How does a small protein grip a surface that mixes positive charges, greasy side chains and exposed backbone? Each calls for a different partner, and all must be reached from one fold. Here that surface belongs to a bacterial DNA methyltransferase, possibly a single domain of it, and the binder is a 69-residue minibinder.

Target sequence: MTKLYNLKRQKQTRRRLRRDRTKAEAILWSRLRNRQLGYKFRRQYGIGKYVVDFCCPSVKLVVELDGGIHNSPEQAIKDRRRQKFLEDLGLRVKRYLNKDVASNLDDVLKDLFKVCKDLSVGEE

Starting binder: MKEEIKRLLKEVYSKLGYDDYYKFDSYEDALEDIEFQKEIFIKMGGNDEDLLKLMEKAIKLLKEAIKKQ

Co-folded model of the target and the binder:
């Protein structure tokens, strides 16, 4: 009983997070596409074994949308491994919360533009 | 986009395991992307000489096409 109930709660949580991520992705893409920030972004982009939400190859930037607080140590380890893999390839990883994309989009876009600009000037 | 370049991009991206990455809006976007993907491939320890030669051929043709625009 308890194990089955917990599996159902986890499945419903994953469905809600997927729905919120899909909405946030569409919102952000509507403002990134067609070089609207002055940089070419691609969505659902392959980098090795991972598919990232967005990538700007010219400044080596990866953008990831995040559903919020993680309560699982296992998920935190997976997230750290993913980020290290991308960073070891010389990529910058920037994360935004789905709720900030949905509710604070102008601030997200201002921050993202600044990150792109800093990366295009400060090559390493 | 010239058909030879399209065929090369399709072959390169298929060998990298990426379907649908060979459709680009411009030669400049394609050149930027394949140069990035080549860098990633090498950094991951990729050493497939035939694939690297295909990437370099595609890069050469893209640069030539951009110069002629």
């Amino acid at each position: 009983m308890t194990k089955l109930y917990n599996l159902k709660r986890q499945k419903q949580t994953r469905r809600r997070l997927r729905r919120d991520r899909t909405k946030a992705e569409a919102i952000l893409w509507s403002r990134l596409r067609n070089r609207q920030l002055g940089y070419k972004f691609r969505r659902q982009y392959g980098i090795g074994k991972y598919v990232v939400d967005f990538c700007c190859p010219s400044v080596k930037l990866v953008v990831e949308l995040d559903g919020g607080i993680h309560n699982s140590p296992e998920q935190a380890i997976k997230d750290r491994r993913r980020q290290k893999f991308l960073e070891d390839l010389g990529l910058r990883v920037k994360r935004y919360l789905n709720k900030d994309v949905a509710s604070n989009l102008d601030d997200v876009l201002k921050d993202l533009f600044k990150v792109c600009k800093d990366l295009s000037v400060g090559e390493e | 986009m010239k058909e030879e370049i399209k065929r090369l991009l399709k072959e390169v991206y298929s060998k990298l395991g990426y379907d649908d990455y060979y459709k680009f809006d411009s030669y400049e976007d394609a050149l930027e992307d394949i140069e990035f993907q080549k860098e990633i491939f090498i950094k991951m320890g990729g050493n497939d000489e035939d694939l690297l030669k295909l990437m370099e051929k595609a890069i050469k043709l893209l640069k030539e096409a951009i110069k002629k625009q």

Every structure and outcome here is computed by a predictive model, and none is measured in an assay. Each trial alters the current lead, the best design so far, which is initially the starting binder. Substitutions are always in the binder, and the residues they touch are the target's.

## Trial 1: D33M + I40D

On the binder's second helix, D33 forms a salt bridge with target R42 and a hydrogen bond with Y45, while I40 rests against L89. What happens when charged and greasy trade places?

The pair is predicted to be strongly deleterious, and the model cannot place the binder reliably. Methionine cannot make aspartate's polar bonds, and burying a charge beside leucine is probably costly.

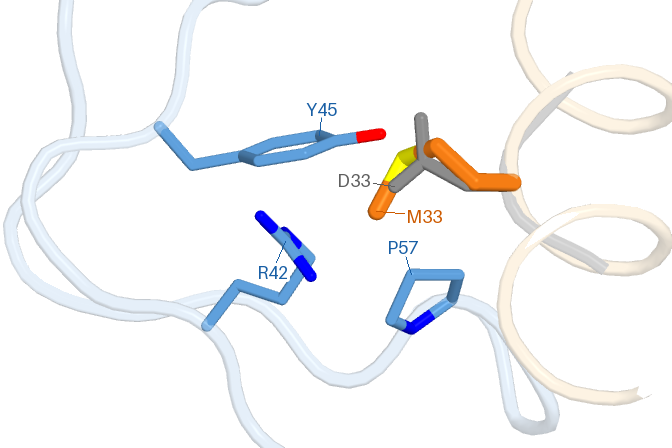
D33M, overlaid on the earlier pose near target R42, Y45 and P57, with the old side chain gray, the new one orange and target residues blue. Only one of the repeated predictions is pictured each time, with dashes for its possible hydrogen bonds; the description keeps to bonds found in a majority of the models.

## Trial 2: F36M + E39Q

Further along this helix, F36 lies against target Y45, C55, P57 and L91, and E39 pairs with K60. Can methionine and an uncharged amide stand in?

The change is computed to be highly unfavorable. M36 keeps the same neighbors, but Q39 only grazes K60, making the lost salt bridge the likelier cause.

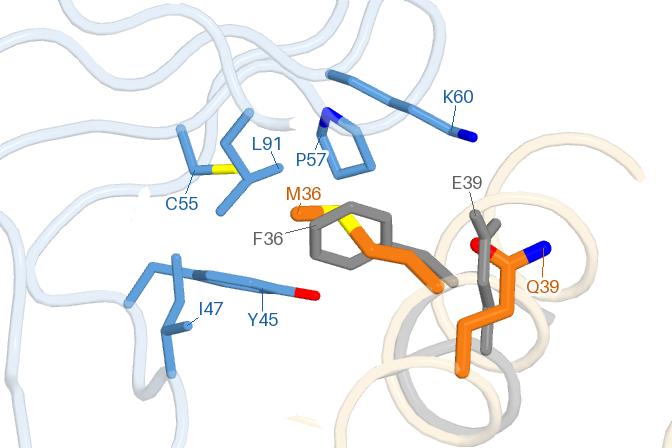
F36M + E39Q beside target Y45, C55, P57, K60 and L91.

## Trial 3: D29Y + E32D

Early in the helix, D29 makes salt bridges with target R35 and K40, and E32 touches S58. How do an aromatic ring and a shorter acid fare?

They are predicted to be very deleterious. Y29 leans on both basic residues without balancing their charge, and D32 loses steady contact. Either loss could matter.

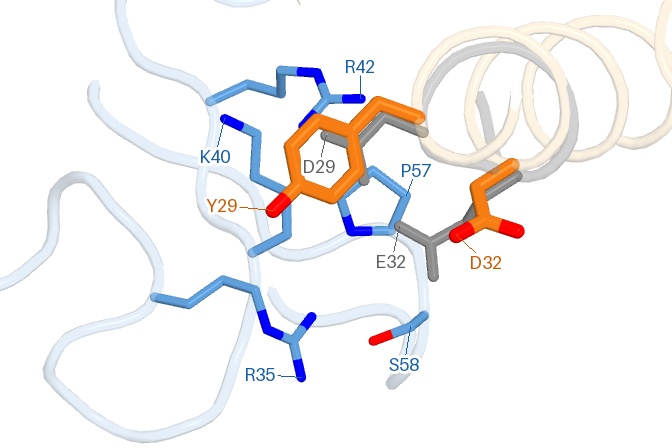
D29Y + E32D near target R35, K40, R42 and S58.

## Trial 4: Y18L + K23W

In the binder's loop, Y18 covers target G46 and hydrogen-bonds to the backbone of G48, while K23 brushes R42. Does a greasier loop help?

This pair is computed to be unfavorable. L18 still covers G46, and W23 hardly reaches R42. Leucine's side chain cannot hydrogen-bond, so the unreplaced backbone bond may explain the loss.

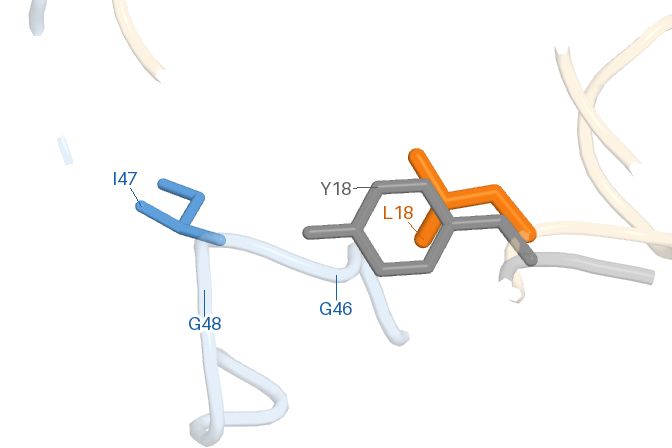
Y18L beside target G46, I47 and G48.

## Trial 5: I40L + F41Y

I40 touches target L89, whereas its helix neighbor F41 has no lasting contact. What do an isomer and an added hydroxyl do?

Together they are predicted to be beneficial, and both enter the current lead. L40 reaches I47, L89 and L91, while Y41 stays off the target. Leucine's branching may suit this hydrophobic patch, though the two effects are not separated.

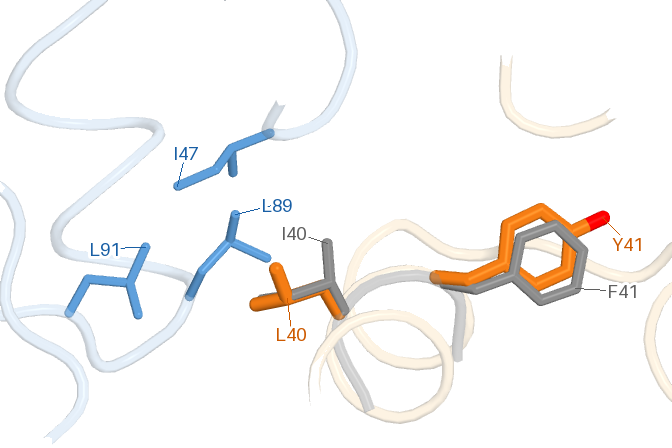
I40L + F41Y with target I47, L89 and L91.

## Trial 6: Q37N + E39D

In the helix, Q37 hydrogen-bonds to target Y45 and the backbone of G46, and E39 pairs with K60. Can each be one carbon shorter?

The result is computed to be strongly unfavorable. N37 keeps Y45 but loses G46, and D39 still pairs with K60. The binder shifts, separating Y18 from target G48 and L40 from I47, which suggests that reach matters.

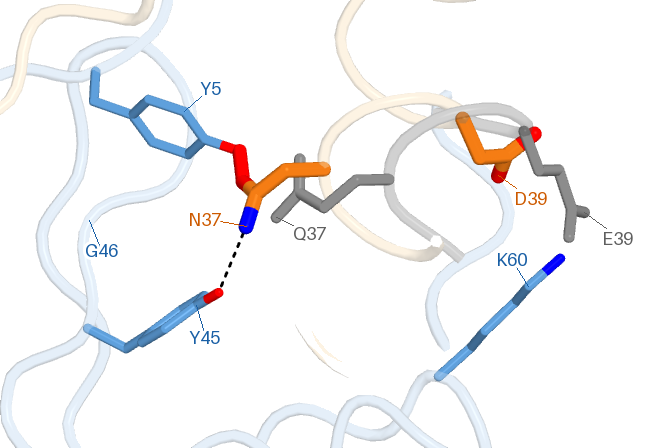
Q37N + E39D near target Y45, G46 and K60.

## Trial 7: Y21Q + E32T

Loop residue Y21 rests on target Y45 and bonds to the backbone of G46, while helix residue E32 touches S58. What follows from smaller polar side chains?

The outcome is predicted to be beneficial, and the current lead takes both. Q21 keeps those contacts and adds a backbone hydrogen bond with R42, while T32 meets P57 as well as S58. Either gain may outweigh binder D29's lost salt bridge to target K40.

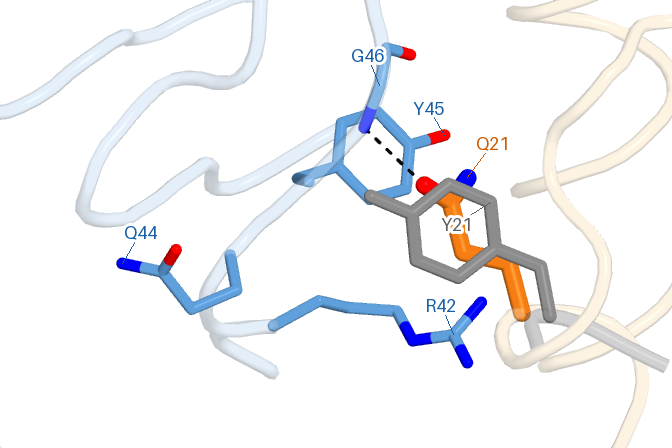
Y21Q beside target R42, Q44, Y45 and G46.

## Trial 8: Q21N + T32I

Q21 engages target R42, Y45 and G46, and T32 sits on P57 and S58. Do a shorter amide and a greasier branch matter?

The effect is predicted to be neutral, so neither is kept. N21 preserves the contacts and adds a bond to the backbone of Q44, and I32 sits as threonine does. Threonine's hydroxyl appears dispensable.

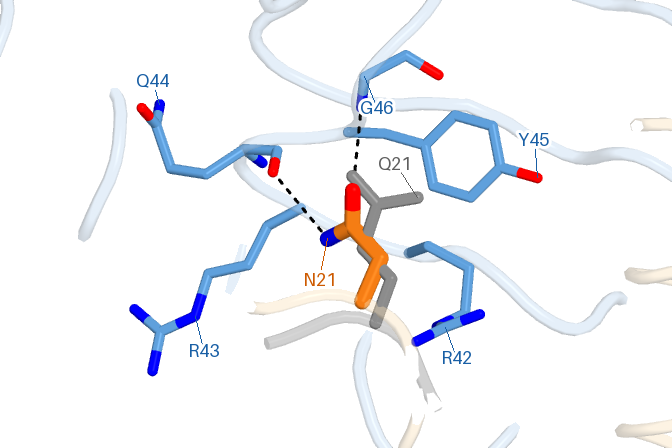
Q21N beside target R42, Q44, Y45 and G46.

## Trial 9: D25S + F36L

Loop residue D25 pairs with target K40, and F36 now spans Y45, C55, P57, K60 and L91. What if both shrink?

The computed outcome is essentially unchanged, and the current lead stays. S25 scarcely meets K40, and L36 retains only P57 and K60. The contacts do not explain why these losses cost so little.

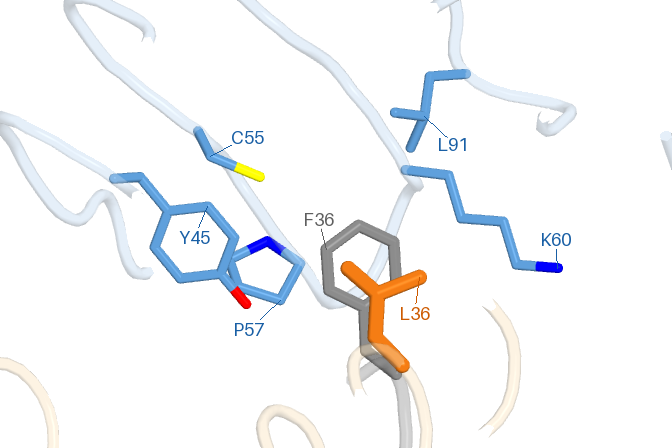
F36L among target Y45, C55, P57, K60 and L91.

## Trial 10: D33W + K43F

D33 bonds to target R42 and Y45. Late in the helix, K43 lies on L89 and bonds to its backbone, but sits near the like-charged K60. Is there room for aromatics?

The pair is predicted to be severely deleterious, leaving no trustworthy pose. Bulky rings may crowd the interface, and neither can reproduce the original polar bonding.

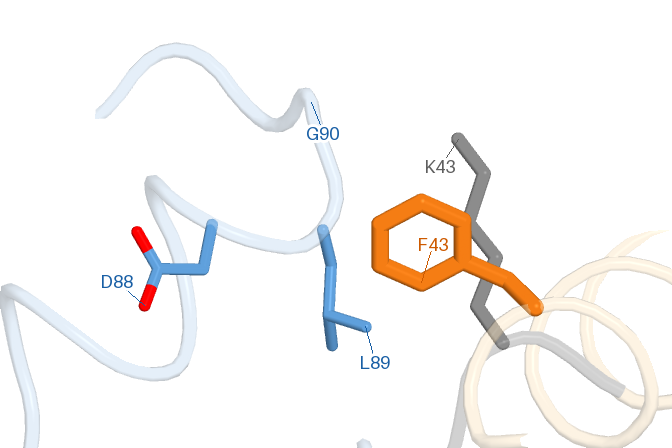
K43F near target D88, L89 and G90.

## Trial 11: Y18N + L40I

Y18 covers target G46 and I47 and bonds to the backbone of G48, while L40 touches I47 and L89. How do asparagine and a return to isoleucine compare?

They are predicted to be neutral and are not adopted. N18 bonds to the backbone of G46 instead, which may be why it is tolerated. I40 touches L89 and L91, so leucine does not appear essential here.

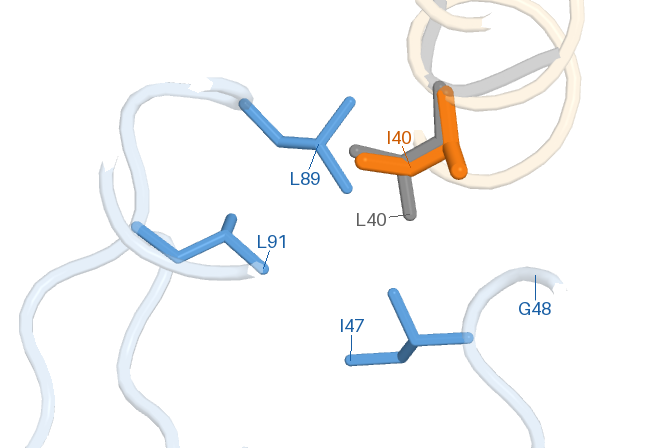
L40I beside target I47, L89 and L91.

## Trial 12: D25G + D33E

D25 pairs with target K40, and D33 with R42 and Y45. What comes of removing one acid and lengthening the other?

The combination is computed to be unfavorable. E33 keeps its partners, but G25 loses contact and binder F24 leaves target R42. Serine also gives up the salt bridge at 25 without evident harm, so glycine's flexibility or glutamate's length is the likelier problem.

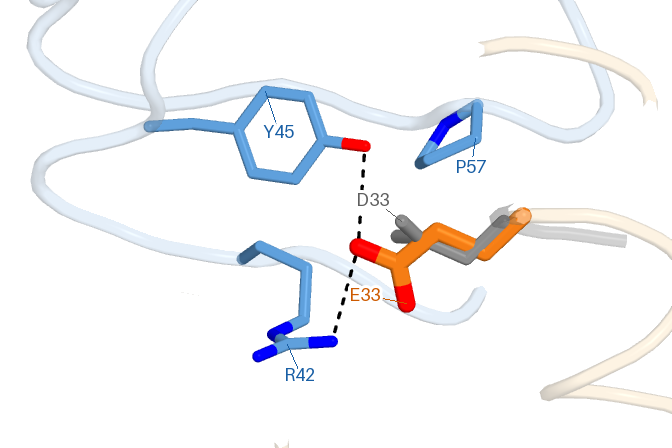
D33E beside target R42, Y45 and P57.

## Trial 13: D29L + E39D

D29 pairs with target R35 and rests on K40, while E39 pairs with K60. Will leucine and a shorter acid serve?

This change is predicted to be deleterious. L29 keeps only K40, and D39 this time has no steady partner. Losing charge pairing at both spots plausibly accounts for it.

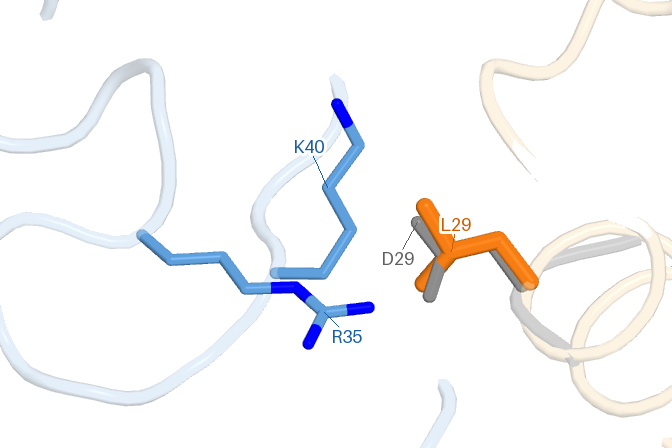
D29L near target R35 and K40.

## Trial 14: E35K + K68N

Neither E35, in the second helix, nor K68, in the third, holds the target steadily. Does altering their charges matter?

The computed effect is neutral, and the current lead stands. Both replacements also stay clear of the target, which probably explains the indifference.

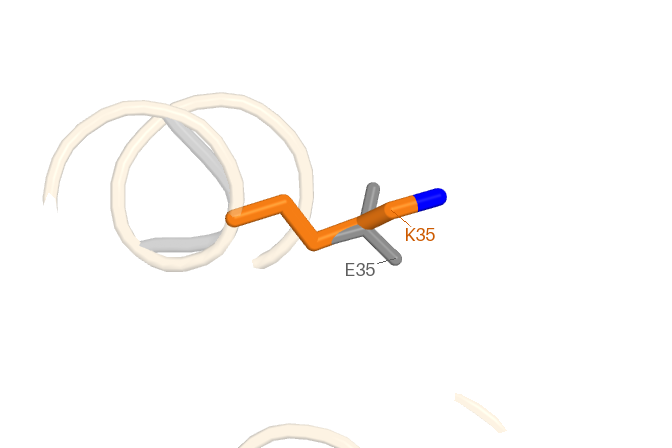
E35K, with no target residue close enough to draw.

## Trial 15: F24H + D33N

Loop residue F24 lies on target R42, whose charge D33 balances while bonding to Y45. What do histidine and asparagine make of this?

The pair is predicted to be neutral and is left behind. H24 hardly meets R42, and N33 keeps the Y45 bond without the salt bridge. Nearby binder acids may compensate, as D29 switches to target K40 and R42 and D25 picks up R35.

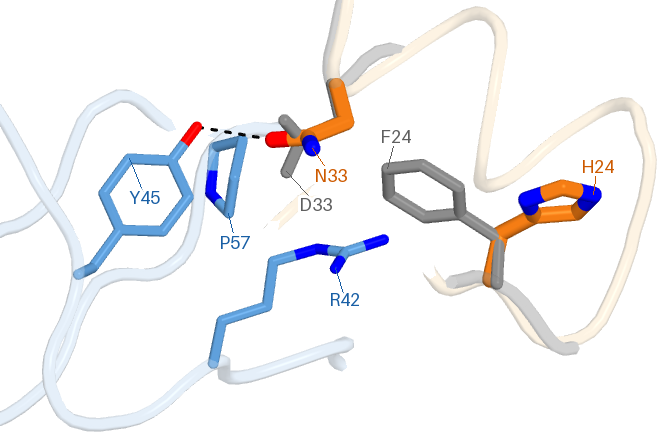
D33N + F24H beside target R42, Y45 and P57.

## Trial 16: F24L + D29T

F24 covers target R42, and D29 pairs with R35 beside K40. Are leucine and threonine enough?

They are computed to be markedly unfavorable. L24 loses contact, and T29 offers R35 a hydrogen bond but no charge. Binder D33 also parts from target Y45, and Q21 loses its bond to R42, so the disruption seems to spread to neighbors.

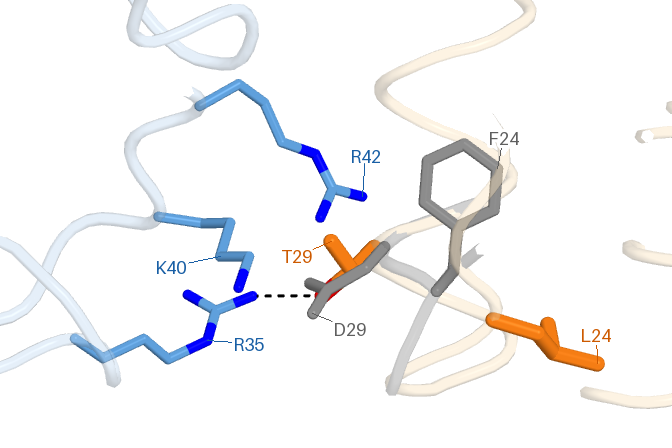
D29T + F24L near target R35, K40 and R42.

## Trial 17: F36M + K43R

F36 sits in the patch around target Y45 and P57, and K43 holds L89. How does methionine fare when paired with arginine?

The predicted effect is neutral, so the current lead remains. M36 gives up only L91, and R43 keeps the hold on L89 without the close approach to K60. This points toward E39Q as the trouble in trial 2, although the backgrounds differ.

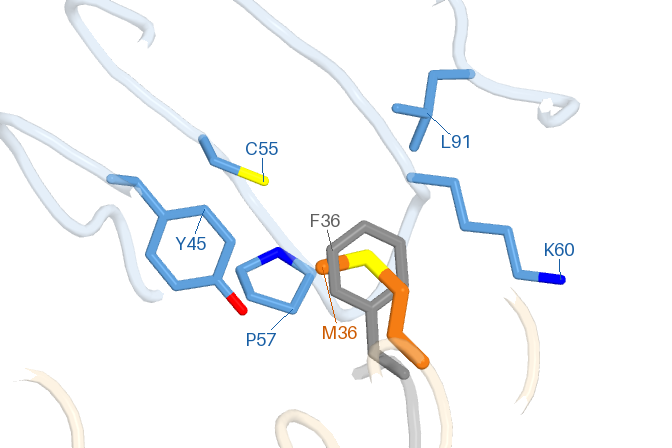
F36M among target Y45, C55, P57, K60 and L91.

## Trial 18: D33F + L40E

D33 bonds to target R42 and Y45, and L40 nestles against I47 and L89. Can a ring and a long acid take these places?

The swap is predicted to be strongly deleterious, with no dependable placement of the binder. As in trial 1, it probably strips polar residues of their partner and forces charge into a greasy patch.

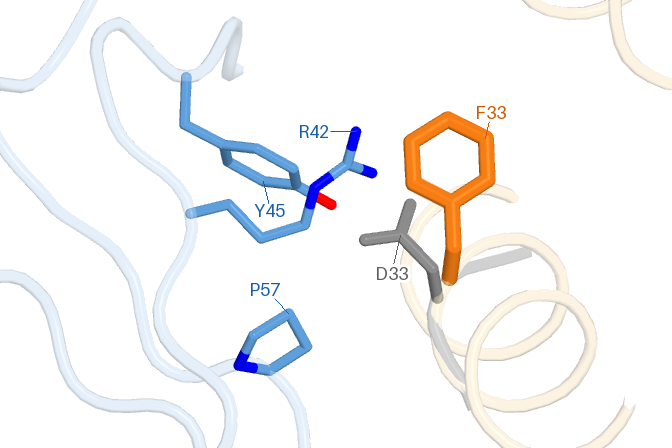
D33F, overlaid on the earlier pose near target R42, Y45 and P57.

## What this target wants

The best design comes from trial 7 and carries Y21Q + E32T + I40L + F41Y. It is predicted to be far better than the start, with a confidently modelled interface.

Final binder: MKEEIKRLLKEVYSKLGYDDQYKFDSYEDALTDIEFQKELYIKMGGNDEDLLKLMEKAIKLLKEAIKKQ

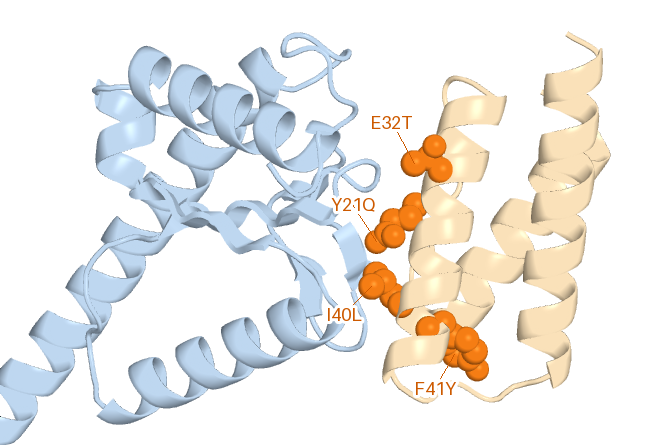
The final complex, with the target pale blue, the binder pale orange and side chains that differ from the start as orange spheres.

Because substitutions come in pairs, advice on single positions is inference. Along the binder's second helix, the predictions favor aspartate at 29 for target R35, a small polar residue at 33 for R42 and Y45, glutamine at 37 for Y45 and G46, and glutamate at 39 for K60.

They favor hydrophobic side chains at binder positions 36 and 40, against the patch formed by target Y45, P57, I47 and L89. Threonine or isoleucine suits 32, and lysine or arginine suits 43. The untested M44 extends the packing to target F85. In the binder's loop, the predictions favor side chains at 18 and 21 that can hydrogen-bond to the target's exposed backbone.

The changes to avoid are those seen in designs predicted to fare poorly: hydrophobic residues at 33, acids at 40, loss of the charge at 29 or 39, and shorter side chains at 37 or 39.